Redesigning a minibinder against a pyridoxamine 5'-phosphate oxidase domain protein

The surface covered by this binder combined strands, loops and helices, with aromatic side chains lying among positively charged ones. It belonged to a bacterial pyridoxamine 5'-phosphate oxidase N-terminal domain-containing protein. Every structure and outcome I describe was computed, and none was measured in an assay.

The target sequence: MPSRRKTIELTDSEIDEYLASSHTLIIVSNGHSGFPHPMPMWYYADANRNCYCTTFAKSQKVKNWKRDPRASLLIESGEEYAELKGLVVYAQTEIVEDQEIVTETLVNINAKGRSLTKEQREKLKESVGGTASKRVVLKFIPQRFISWDHSKLGGRY

The starting minibinder, 63 residues long: MRKLTVEELIAKIVRLFGITPGDDMRDLEEIARQYAEGELSLEQFIRKMRDYADDSVIEELLR

Predicted complex (target, then binder):
Amino acid sequence: MPSRRKTIELTDSEIDEYLASSHTLIIVSNGHSGFPHPMPMWYYADANRNCYCTTFAKSQKVKNWKRDPRASLLIESGEEYAELKGLVVYAQTEIVEDQEIVTETLVNINAKGRSLTKEQREKLKESVGGTASKRVVLKFIPQRFISWDHSKLGGRY
Amino acid sequence: MRKLTVEELIAKIVRLFGITPGDDMRDLEEIARQYAEGELSLEQFIRKMRDYADDSVIEELLR
Repeated sequence: MPSRRKTIELTDSEIDEYLASSHTLIIVSNGHSGFPHPMPMWYYADANRNCYCTTFAKSQKVKNWKRDPRASLLIESGEEYAELKGLVVYAQTEIVEDQEIVTETLVNINAKGRSLTKEQREKLKESVGGTASKRVVLKFIPQRFISWDHSKLGGRY
Repeated sequence: MRKLTVEELIAKIVRLFGITPGDDMRDLEEIARQYAEGELSLEQFIRKMRDYADDSVIEELLR
């Protein structure tokens, strides 16, 4: 008989749906002082569950990941116990400086959840271009998932 | 051209630089304060802003 933790875990398709529908990813780097450095980020996820953020190249989180590429990621939702839902991702972080990739990532994040025409996408690409040159992409490559969906408890606590 | 208040300058930075939740605004806010309060020259302000945006965006900020 599976444990309660296994019965409330997200399935593979539920993980994909949660990554696609959420807006904010909490990203955690290892700080130089020994304190974890958490930040909320807008993001998108690809078909392989890699998560992508952009950030200013000079930020503290970029310095942290240059030193130690290990990341913890979190998506969570719900207010009441019966509706709590979460996904923890342990990941390796790649810092991508290629300006075409930075621009495409900015567009993908801004377009998340919308169906854009080719024309709308080109306009969006133009609008982000002036800040893309000062940013990098954080690509988070997942290694492990931990998840829970309390709605699967069926009201049993 | 009339100088913006600290609040007005920060609001334009947020809009023009595409600031998102994970961007640490503390440096940008301090630079904005220093410029608006006369601690930085225009040239010094532009030089610092180049870490965050291309010249065309900085020009729009100052318009």

The binder's loop from Phe17 to Gly22 met target Pro40, Trp42, Phe56, Lys61, Thr131 and Arg135. A second binder stretch, Arg50 to Val57, reached target Phe56, Lys58 and the helical patch around Gly130. Each replacement was made in the binder, on the best design so far.

1. The first trial was Ala53→Ile, at a loop residue that only grazed target Gly130 and Lys134. It yielded a binder predicted to grip less firmly than the starting design. No reliable pose emerged, so I can only suspect that the branched side chain needed too much room.

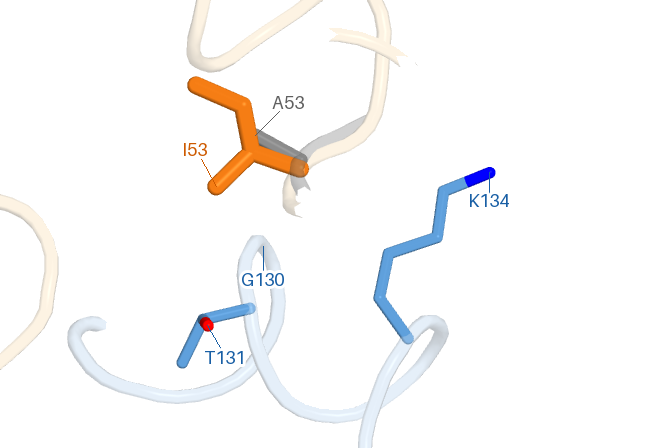
Ala53→Ile near target Gly130, Thr131 and Lys134, with the old side chain gray, the new one orange and target residues blue. Each close-up shows one of several predicted models, with close polar atoms joined by dashes; the discussion ignores those that don't recur across predictions.

2. Ala53→Leu replaced the same alanine beside target Gly130 and Lys134. The modeling suggested that this loosened binding, and the binder's placement was again uncertain. Moving the branch farther from the backbone apparently did not make the bulk acceptable.

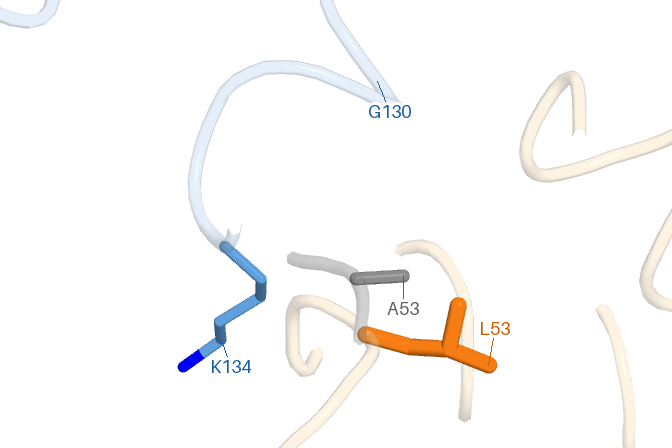
Ala53→Leu near target Gly130 and Lys134.

3. Asp54→Glu lengthened a loop residue that rested on target Gly130, shared a backbone hydrogen bond with it, and hydrogen-bonded to target Ser133. As I read the prediction, this was a non-event for binding. Glutamate kept both bonds, which probably explained the tie, and its extra packing against Ser133 brought no evident benefit. Aspartate stayed.

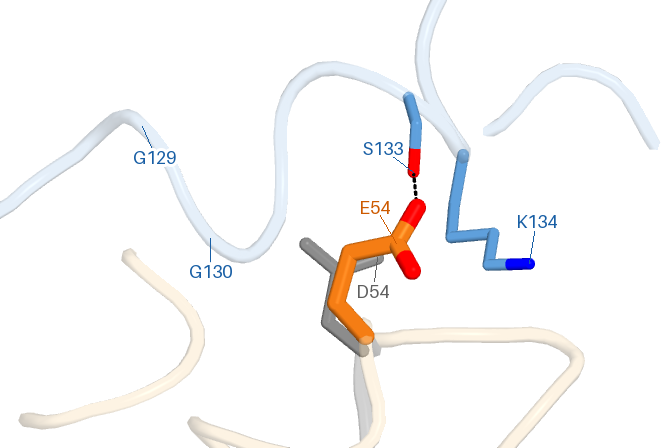
Asp54→Glu with target Gly129, Gly130, Ser133 and Lys134.

4. Asp24→Leu changed a residue in the second helix that had no lasting target contact. Relative to the starting design, it greatly weakened the predicted association. Without a trustworthy pose, contacts could not explain this, though the acid may have complemented nearby target Lys58 and Lys61.

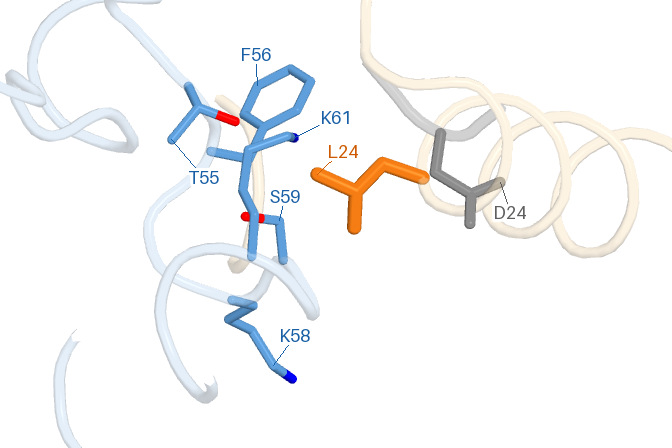
Asp24→Leu laid onto the earlier design's pose, with target Thr55, Phe56, Lys58 and Lys61.

5. Next door, Asp23→Pro replaced a residue that leaned on target Phe56 and formed a salt bridge with target Arg135. This variant performed worse than the starting design in the prediction, and its position was unresolved. Proline removed the charge and constrained the backbone, and either could have mattered.

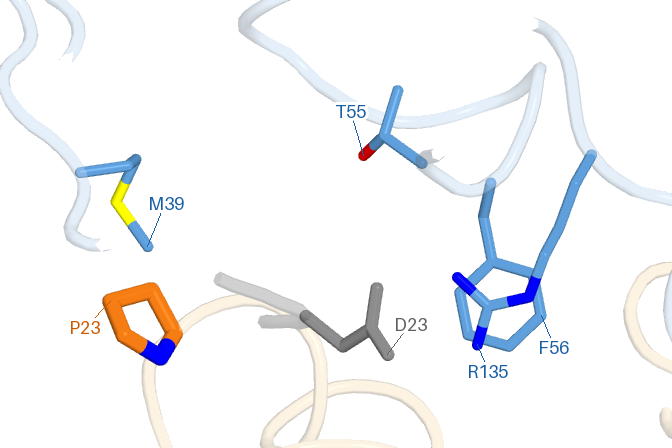
Asp23→Pro laid onto the earlier design's pose, with target Met39, Thr55, Phe56 and Arg135.

6. Ala53→Tyr put an aromatic ring where alanine had brushed target Gly130 and Lys134. The resulting binder was predicted to grip far less firmly than the starting design, and could not be placed with confidence. The largest side chain thus fared worse than isoleucine or leucine, suggesting a tight space.

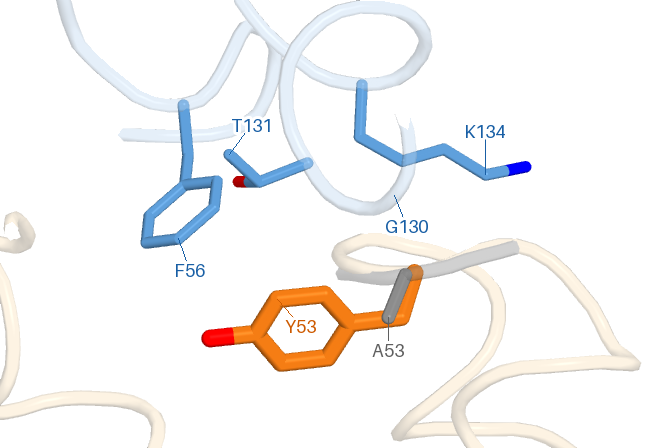
Ala53→Tyr with target Phe56, Gly130, Thr131 and Lys134.

7. Asp54→Asn took the charge off the residue bonded to target Gly130 and Ser133. The modeled complex suggested essentially unchanged binding, so the starting design stayed. Asparagine only skimmed the target, and binder Phe17 lost its backbone hydrogen bond to target Thr131. The contacts did not explain why those losses cost so little.

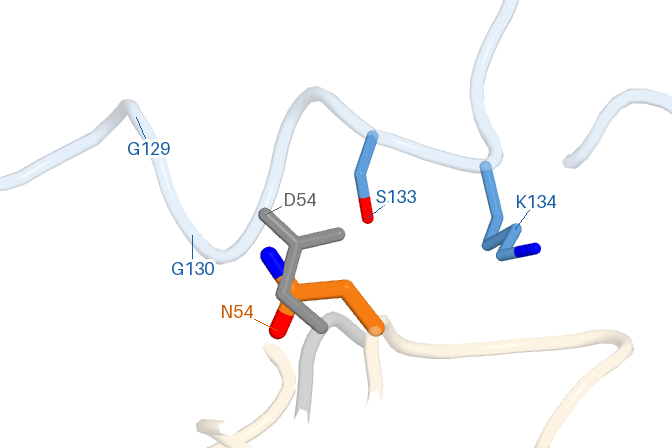
Asp54→Asn with target Gly129, Gly130, Ser133 and Lys134.

8. Val57→Gln put a polar side chain in the fourth helix, where valine lay against target Gly130. To my eye, the predicted effect was negligible, and valine was retained. Glutamine still touched Gly130, although the hydrogen bonds from binder Phe17 and Asp54 to the target disappeared. This contact apparently did not require a hydrophobic residue.

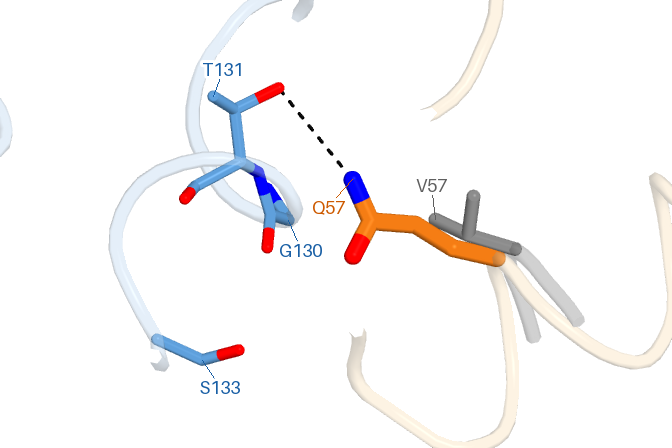
Val57→Gln with target Gly130, Thr131 and Ser133.

9. Asp23→Leu returned to the acid that touched target Phe56 and paired with target Arg135. It weakened the computed association relative to the starting design and left no dependable pose. Leucine suits helices, so its sharing proline's fate pointed toward the missing carboxylate as the cause.

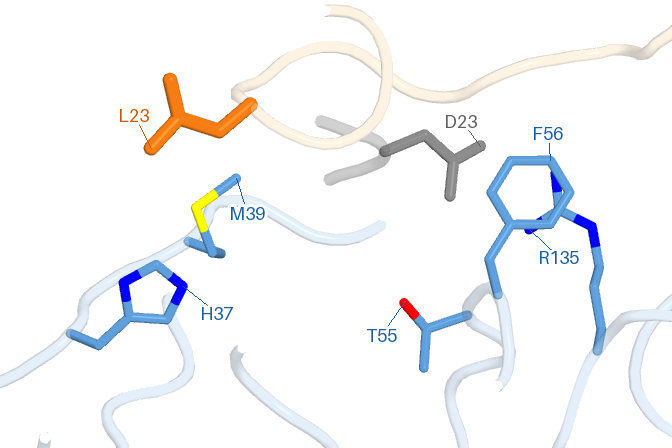
Asp23→Leu laid onto the earlier design's pose, with target His37, Met39, Phe56 and Arg135.

10. Ile19→Asn exchanged a hydrophobic loop residue, resting on target Phe56, for a small amide. The variant was predicted to perform better than the starting design and became the best design so far. Asn19 now lay against target Trp42. Binder Phe17 reached Phe56, binder Thr20 hydrogen-bonded to target Arg135, and binder Pro21 met target Met41. In exchange, binder Phe17 and Gly18 lost their backbone hydrogen bonds to the target, and Thr20 left Trp42. I would infer that the whole loop had settled more favorably.

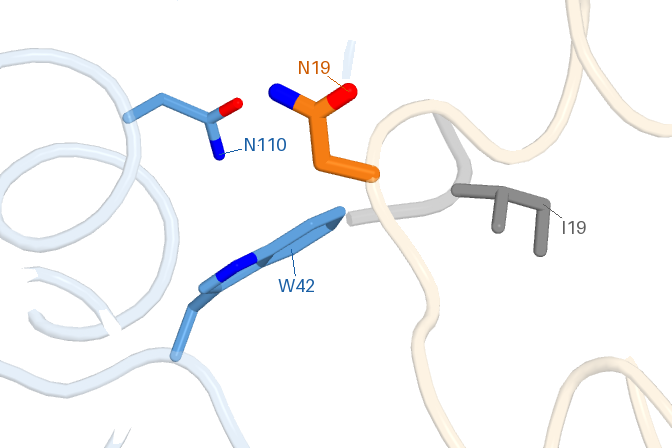
Ile19→Asn, with the old binder laid onto the new pose, near target Trp42 and Asn110.

11. Gln34→Arg added a positive charge in the second helix, at a site without persistent target contact. It gave a binder expected to grip about as firmly as the Asn19 design, and was not kept. Arginine found no steady partner either, probably being too distant, although some loop contacts shifted.

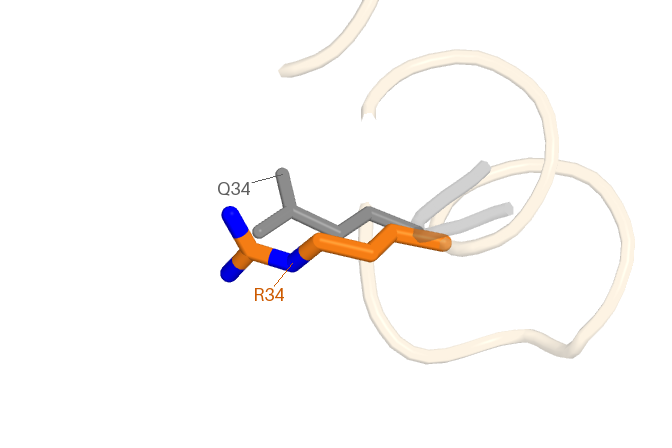
Gln34→Arg, with no target residue close enough to be drawn.

12. Asp54→Asn came up again, now with Asn19 present and the aspartate still bonded to target Gly130 and Ser133. The model suggested looser binding than for the best design so far. Asparagine kept its Gly130 contacts but lost the Ser133 bond. Elsewhere the loop rearranged, with binder Phe17 leaving target Phe56 and binder Thr20 releasing target Arg135. Given the earlier tie, the acid's value seemed to depend on the rest of the interface.

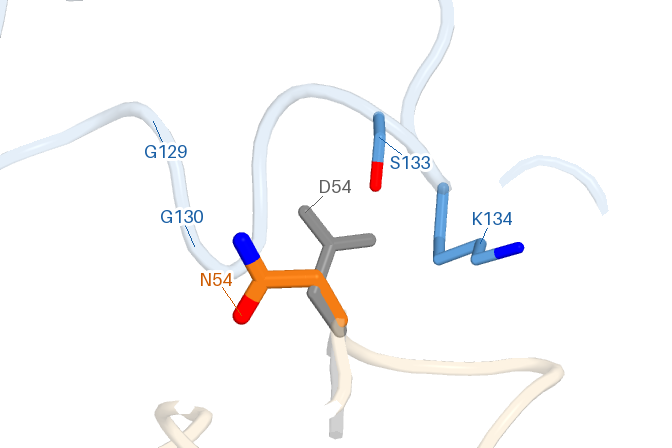
Asp54→Asn beside target Gly129, Gly130, Ser133 and Lys134.

13. Gly18→Pro altered a flexible loop residue that by then had no regular target partner. The way I saw it, this was a predicted gain for binding, and it was carried forward with Asn19. The backbones of both residues now hydrogen-bonded to target Arg135, and Asn19 traded target Trp42 for Leu106. Proline restricts backbone rotation, so it may have held the loop's carbonyls toward the arginine.

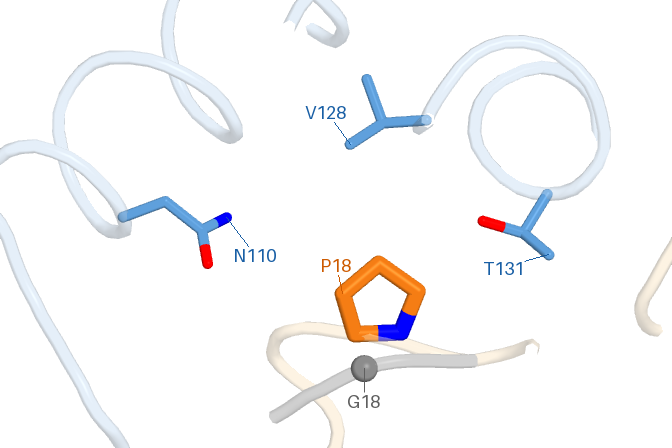
Gly18→Pro with target Asn110, Val128 and Thr131.

14. Pro21→Ile changed the loop residue nestled against target Met41 and Trp42. Relative to the best design so far, it strengthened the predicted association and was kept. Isoleucine preserved both contacts and added target Pro40, probably covering this hydrophobic patch more fully.

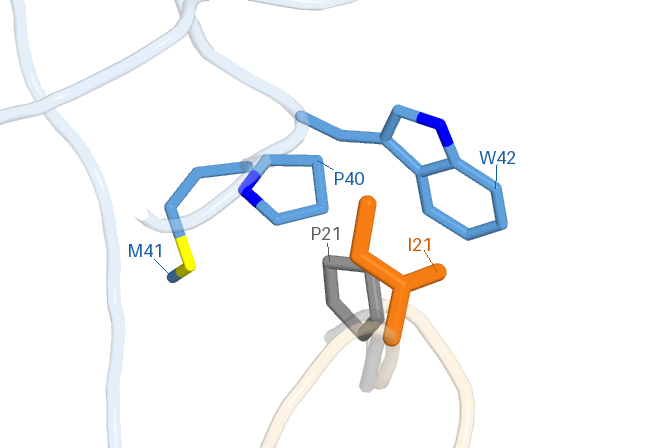
Pro21→Ile with target Pro40, Met41 and Trp42.

15. Phe17→Tyr added a hydroxyl to the loop's aromatic ring, which touched target Phe56 and Thr131. In the computation, this variant performed worse than the best design so far. Tyrosine kept those contacts, but binder Pro18 and Asn19 lost their backbone bonds to target Arg135, and Asn19 left target Ile109. Accommodating the hydroxyl may have displaced the loop.

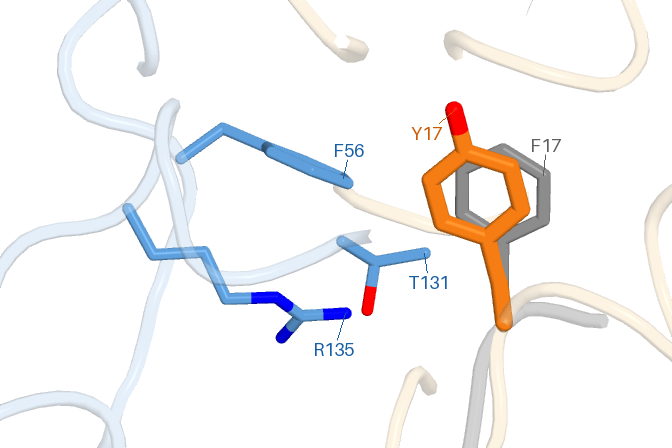
Phe17→Tyr with target Phe56, Thr131 and Arg135.

16. Asp51→Glu extended an acid in the third helix that lay against target Lys58. It yielded a binder predicted to grip about as firmly as the best design so far, so aspartate stayed. Glutamate kept the contact, and binder Tyr52 also reached Lys58. The flexible lysine could presumably accommodate either length.

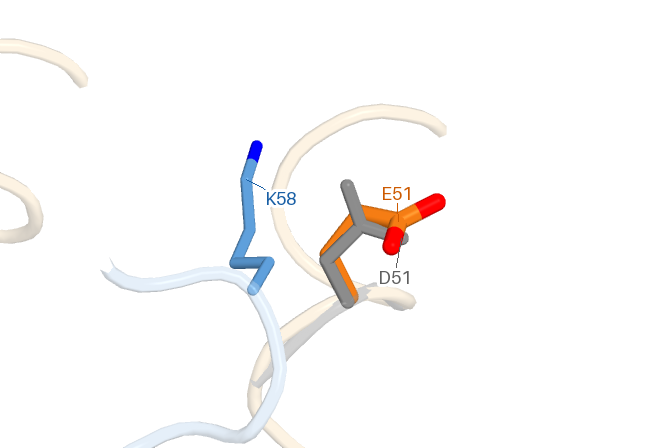
Asp51→Glu with target Lys58.

The best design overall carried Gly18→Pro, Ile19→Asn and Pro21→Ile. It was predicted to bind far better than the start, with a confidently modeled interface.

Its sequence: MRKLTVEELIAKIVRLFPNTIGDDMRDLEEIARQYAEGELSLEQFIRKMRDYADDSVIEELLR

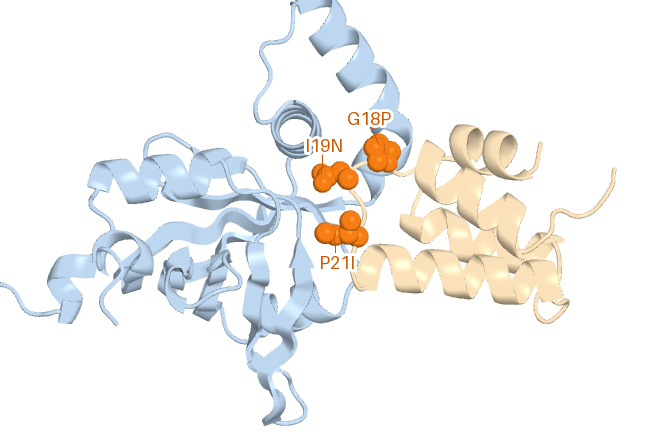
The whole final complex, with the target pale blue, the binder pale orange and the side chains that differ from the start as orange spheres.

So what did this target want? The predictions favored a binder loop that offered hydrogen bonds to target Arg135, through a rigid Pro18 and polar Asn19 and Thr20. Hydrophobic side chains flanked them, with Phe17 on target Phe56 and Thr131, and Ile21 across target Pro40, Met41 and Trp42. Binder Leu28 and Tyr52 also met Phe56, though neither was varied.

The predictions also favored acids at binder positions 23 and 24, both paired with target Lys61 in the final model, and at 54, beside target Gly130 and Ser133. Glutamate at binder position 51 or 54 and glutamine at 57 were tolerated where tried. What the predictions argued against was bulk at 53, tyrosine at 17, nonpolar replacements at 23 or 24, and asparagine at 54 once Asn19 was in place.